User: The target is large ribosomal subunit protein uL15 from Actinopteri.

Target sequence: MRHYHLKRNTLFCPTINLDKLWTLVSEQTRVNYSKKPDGPAPIIDVVRAGFFKVLGKGKLPKQPVIVKAKYFSRRAEEKIKGVGGACVLTA

Starting nanobody, numbered sequentially along the chain: QVQLQESGGGLVQAGGSLRLSCAVSGSVYYIIRMDWYRQAPGKQRELVASLSRTSPPDYADSVKGRFTITRDNAKNTVYLQMNSLKPEDTAVYYCHALGLGDYYDGSLNDYWGQGTQVTVSS

Advisor: Every structure and every effect on binding here is a model's prediction, with no assay behind it.

User: Give me a call on I32P in the binder's CDR1: keep, cut, or indifferent?

Advisor: Cut; predicted binding worsens. Neither the starting nanobody nor this design can be placed reliably on the target, so no contacts explain the drop. The starting sequence remains the running best.

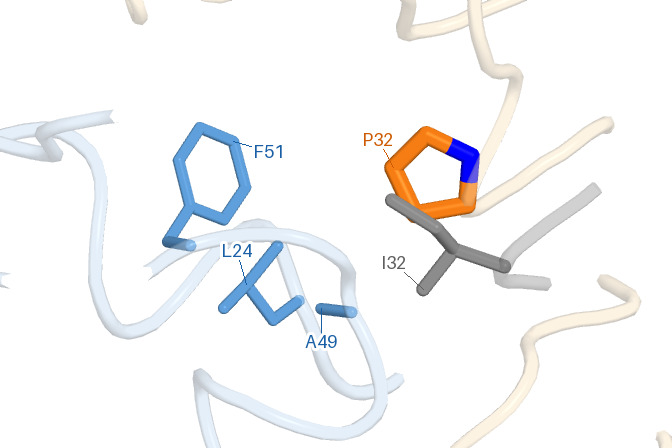
I32P near target L24, A49 and F51, with the old side chain gray, the new one orange and target residues blue. The close-ups each come from a single predicted structure, whose polar contacts are dashed; the discussion ignores those that don't recur across predictions.

User: Evaluate the effect of S55L, in CDR2, on the binder's affinity for the target.

Advisor: Predicted affinity increases. The nanobody now has a credible binding position, with its L55 against target V25 and P42. Leucine probably covers this nonpolar patch in a way that a small, polar serine cannot. S55L joins the running best.

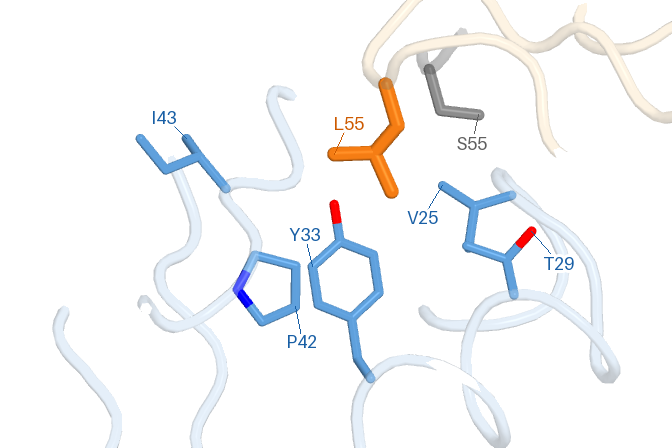
S55L with target V25, T29, Y33, P42 and I43.

User: Is the Y30R variant, changed in CDR1, worse at binding than the running best?

Advisor: Yes, it is predicted to be far worse. Binder Y30 hydrogen-bonds to the backbone of target R48 and rests against A49 and G50, whereas the arginine design has no dependable placement. A positive charge so close to target R48 may be unwelcome. The replacement is dropped.

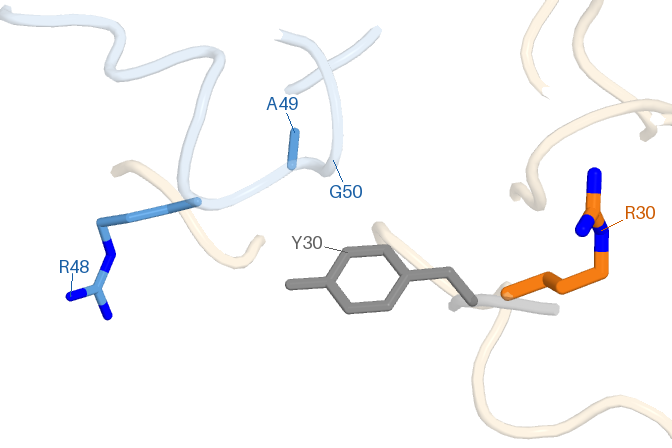
Y30R beside target R48, A49 and G50.

User: With L55 in place, what is the call on I32P: keep, cut, or indifferent?

Advisor: Keep; modelled binding improves. Binder I32 touches target L24, A49 and F51, and proline retains L24 and A49 while giving up F51. The gain may come from proline stiffening CDR1 in a useful shape. The same replacement hurts the starting sequence, so its value depends on context, here the presence of L55.

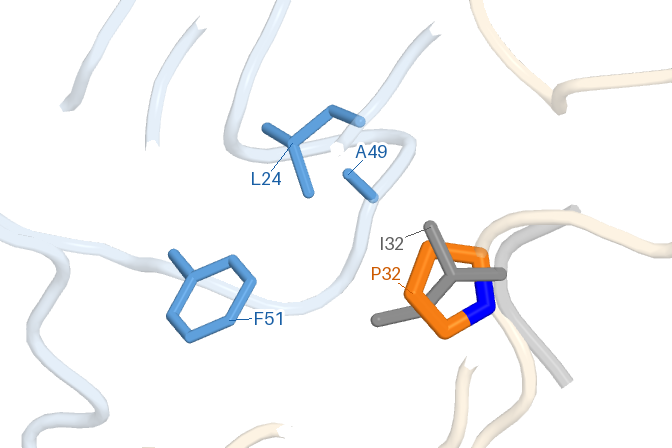
I32P with target L24, A49 and F51.

User: How do R53L and D58E together, both in CDR2, affect affinity?

Advisor: Predicted affinity falls sharply. In the running best, binder R53 lies against target R48 and hydrogen-bonds to it through its own backbone, while binder D58 hydrogen-bonds to target T29 and N32. The new design cannot be positioned with confidence. Leucine may fit poorly beside R48, or the longer glutamate may overshoot its partners, but their effects cannot be separated. Both are dropped.

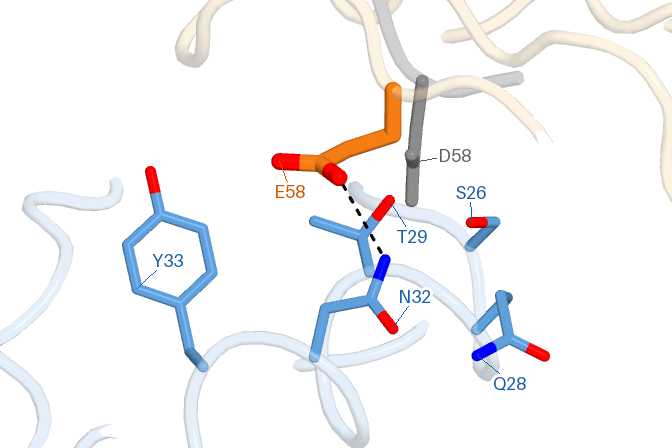
D58E among target S26, Q28, T29, N32 and Y33.

User: Does a design with T54V and L55E in CDR2 bind worse than the running best?

Advisor: Yes, much worse in the prediction. Binder T54 only grazes target V25, I43 and D45, while binder L55 covers V25 and P42. With both replaced, no reliable complex emerges. A charged glutamate on that nonpolar patch is the likelier culprit, though this design does not isolate it. Neither is carried forward.

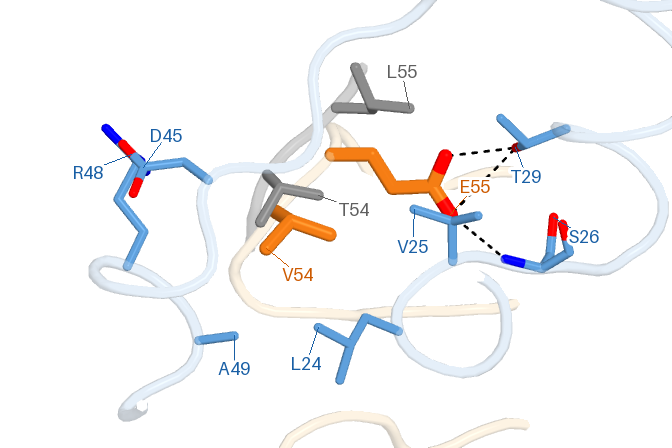
L55E and T54V with target L24, V25, S26, T29, D45, R48 and A49.

User: Keep, cut, or indifferent on L55N alone?

Advisor: Cut; computed binding worsens greatly. The binder leucine's contact with target V25 and P42 gives way to an uncertain placement. Asparagine is close to leucine in size but polar, so filling the space is apparently not enough. Together with the serine and glutamate designs, this suggests that position 55 needs a hydrophobic side chain.

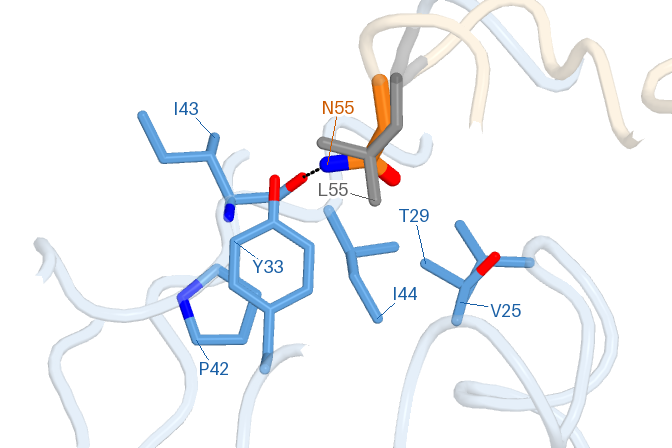
L55N with target V25, T29, Y33, P42, I43 and I44.

User: What does Y30S in CDR1 do to affinity?

Advisor: Affinity is expected to increase. Binder Y30 hydrogen-bonds to the backbone of target R48 and leans on A49 and G50. Serine bonds to the backbone of A49 instead, and the neighboring binder Y29 gains contact with target G50. A small, neutral residue may let the loop settle closer, which the long, charged arginine would not. Y30S enters the running best.

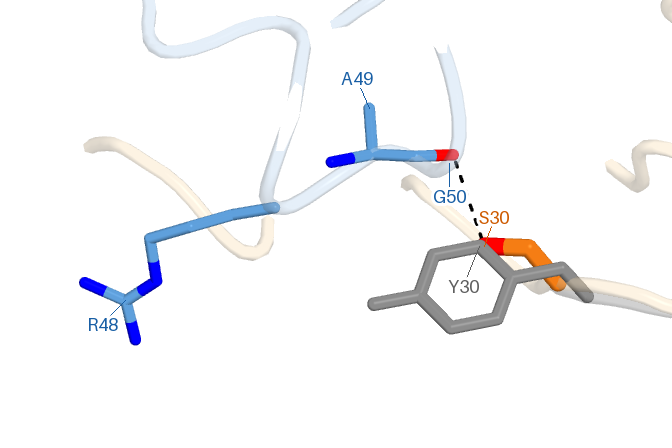
Y30S beside target R48, A49 and G50.

User: Is the variant with R33V in CDR1 and L108V in CDR3 a worse binder than the running best?

Advisor: Yes, it is modelled as far worse. Binder R33 hydrogen-bonds to the backbone of target T23 and runs along V25 and S26, while binder L108 meets target F51. With both valines, the binding position becomes doubtful. Valine cannot form arginine's side-chain hydrogen bonds and has less reach than leucine, so either could be responsible. Both are discarded.

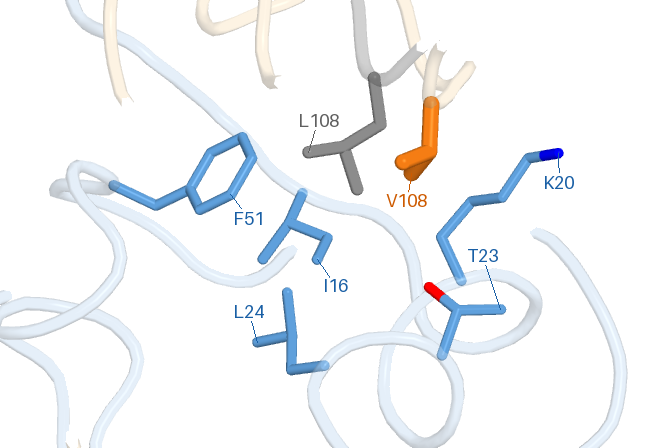
L108V, with the variant laid onto the earlier design's pose, near target I16, K20, T23, L24 and F51.

User: Give me a call on D58A in CDR2: keep, cut, or indifferent?

Advisor: Cut; predicted binding drops steeply. Binder D58 sits against target Q28 and hydrogen-bonds to T29, including its backbone, and to N32. The alanine design has no trustworthy placement. A methyl group probably gives up those bonds while offering too little surface in return.

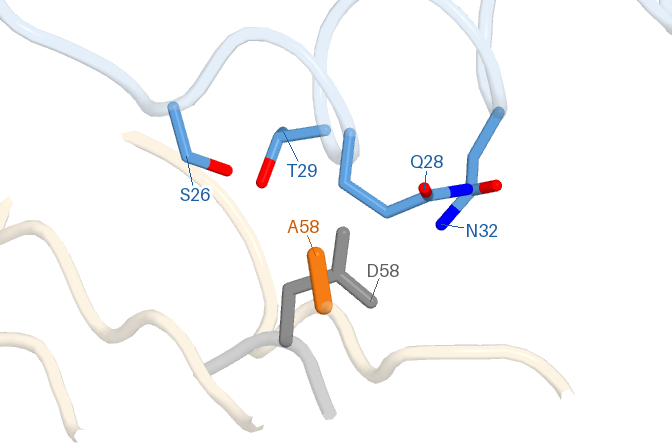
D58A with target S26, Q28, T29 and N32.

User: Evaluate the effect on affinity of T54V in CDR2 combined with Y103P in CDR3.

Advisor: Computed affinity increases. In the running best, binder T54 hydrogen-bonds to the backbone of target I43 and D45 and touches I44; valine retains only the I44 contact. Binder Y103 touches target F12, and proline reaches both F12 and P14. Binder L100 loses contact with target G50.

The wider nonpolar contact at 103 may outweigh these losses, but neither replacement can claim the gain alone. Both are kept, which adds to the suspicion that glutamate causes the drop in the T54V and L55E design.

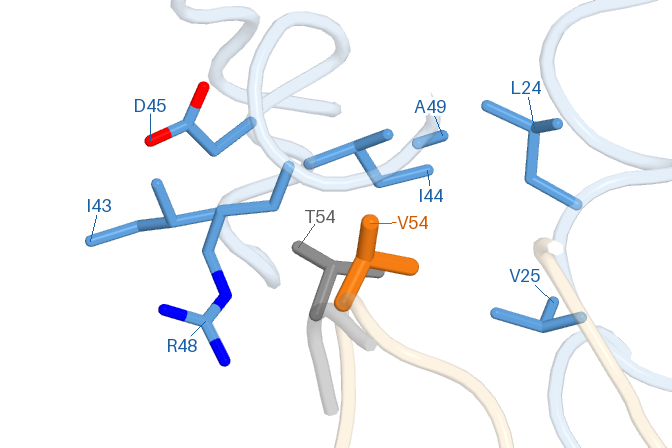
T54V with target L24, V25, I43, I44, D45, R48 and A49.

User: Does pairing R33N in CDR1 with Y104F in CDR3 leave binding worse than in the running best?

Advisor: Yes, far worse by prediction. Beforehand, binder R33 bonds to the backbone of target T23 and lies along V25 and S26, and binder Y104 touches target F12. Afterwards the model cannot settle on a complex. Phenylalanine removes only a hydroxyl, whereas asparagine loses arginine's length and charge. That points toward position 33, as the R33V design might, but each includes another replacement. The pair is dropped.

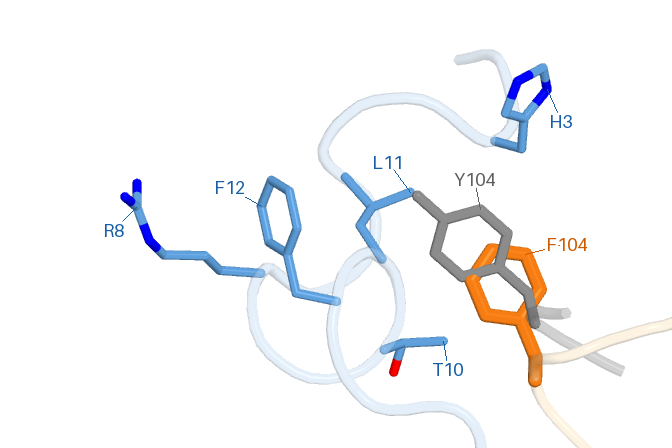
Y104F near target H3, R8, T10, L11 and F12.

User: Keep, cut, or indifferent on D58L in CDR2 plus P103R in CDR3?

Advisor: Keep; modelled binding improves. Binder position 58 trades its hydrogen bonds to target T29 and N32 for leucine's contact with Q28 and T29. Binder R103 holds on to target F12 but not P14. Elsewhere, binder R33 gains target L24, binder L47 and Y59 lose their links to target Q28, and binder Y104 leaves target F12.

Leucine may supply enough surface to make up for the lost bonds, where alanine does not. With two replacements and several shifted contacts, however, the credit stays with the pair.

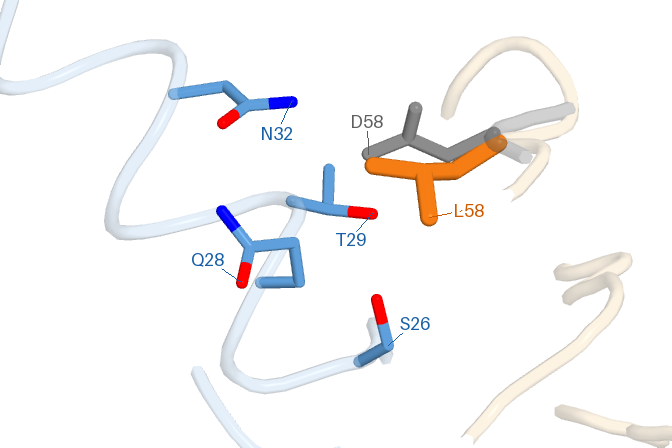
D58L with target S26, Q28, T29 and N32.

User: What is the effect of P32F, in CDR1, on affinity?

Advisor: Predicted affinity decreases substantially. Binder P32 nestles against target L24 and A49, while the phenylalanine design cannot be placed convincingly. Both proline and isoleucine can sit here, so the aromatic ring may simply be too bulky, and any stiffening from proline is lost too. P32 stays.

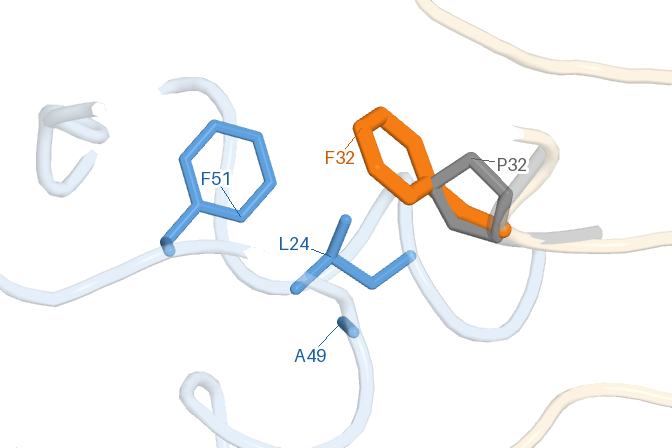
P32F with target L24, A49 and F51.

User: Is L108V on its own, in CDR3, worse than the running best?

Advisor: Yes, it is expected to bind far worse. Binder L108 rests against target F51, but valine merely brushes K20, T23 and F51. The binder's R33 also loses target L24, its V54 loses I44, and its R103 loses F12, although its Y104 regains F12. The shorter side chain seems to loosen the fit well beyond its own site, so leucine stays. This also means the R33V and L108V design says little about position 33.

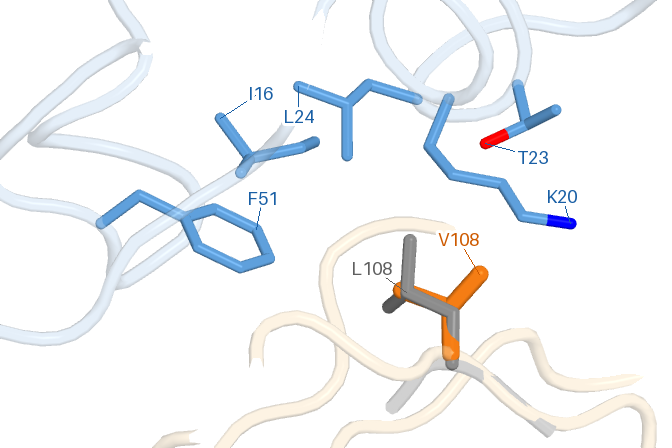
L108V with target I16, K20, T23, L24 and F51.

User: What is your call on Y29I in CDR1 with L108E in CDR3: keep, cut, or indifferent?

Advisor: Cut; computed binding is much weaker. Binder Y29 spans target F12 and G50, and binder L108 contacts target F51, but the new design has no credible binding position. Isoleucine lacks tyrosine's broad ring, and glutamate brings a charge to an aromatic surface. Either or both could account for the loss.

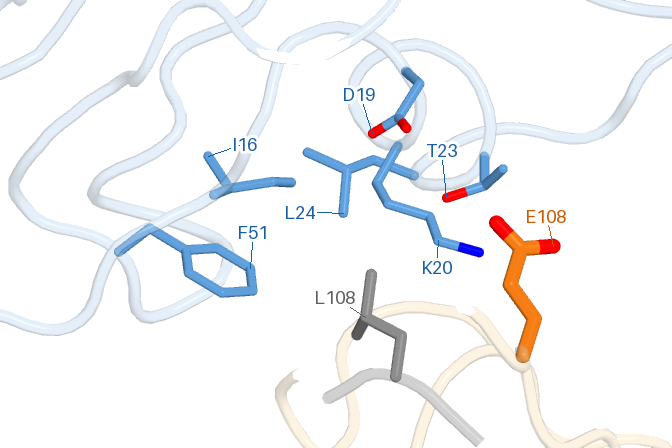
L108E, with the variant laid onto the earlier design's pose, near target I16, D19, K20, T23, L24 and F51.

User: Evaluate L98P with L108M, both in CDR3, for their effect on affinity.

Advisor: Affinity is predicted to fall heavily. Binder L98 covers target T23 and L24, and binder L108 lies on F51; after the replacements, placement is unreliable. Methionine remains hydrophobic, while proline could distort the base of CDR3 as well as shorten the side chain. Neither is isolated here, and both leucines stay.

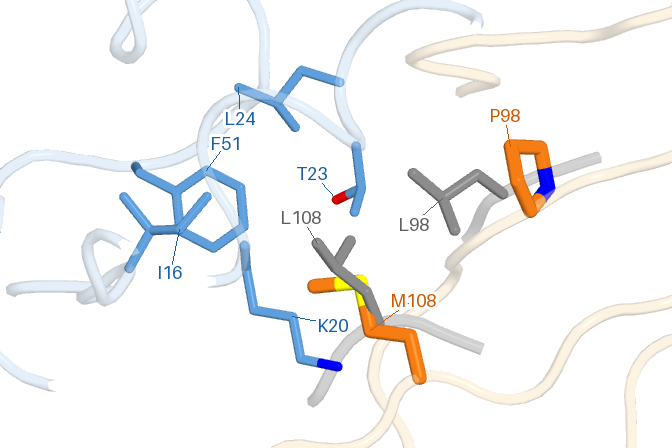
L108M and L98P, with the variant laid onto the earlier design's pose, near target I16, K20, T23, L24 and F51.

User: Which design is best overall?

Advisor: The one carrying Y30S, I32P, T54V, S55L, D58L and Y103R. It is predicted to bind far better than the start, and its modelled interface is confident.

Its sequence is: QVQLQESGGGLVQAGGSLRLSCAVSGSVYSIPRMDWYRQAPGKQRELVASLSRVLPPLYADSVKGRFTITRDNAKNTVYLQMNSLKPEDTAVYYCHALGLGDRYDGSLNDYWGQGTQVTVSS

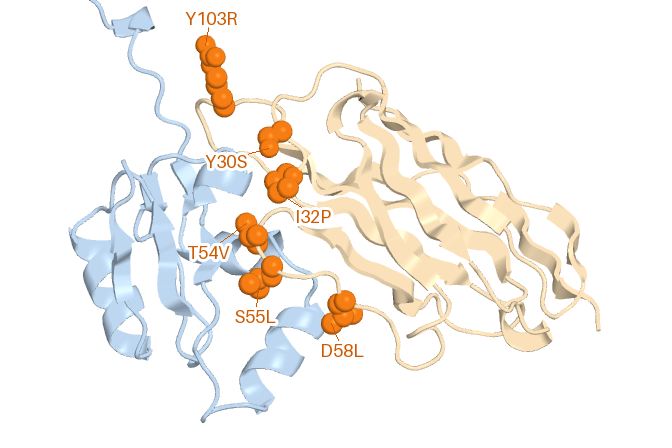
The whole final complex, with the target pale blue, the binder pale orange and side chains that differ from the start as orange spheres.

User: What does this target want from a binder?

Advisor: The predictions favor nonpolar side chains of the right size, supported by hydrogen bonds to the target's backbone. The clearest evidence is for binder L55 on target V25, Y33 and P42, and binder L108 on target F51. Once L55 is present, they also favor compact P32 against target L24 and A49, and small S30 bonding to the A49 backbone.

Other binder positions contribute without being tested alone. R33 bonds to the backbone of target T23 and V25, and R53 to that of target R48. The binder's L98 covers target T23 and L24, its L100 meets F51, and its Y29 and R103 touch F12. Binder V54 on target I44 and binder L58 on target Q28 and T29 are favored only as parts of pairs.

The predictions argue against polar residues at binder position 55, arginine at 30, a bulky ring at 32, alanine at 58 and shortening leucine to valine at 108.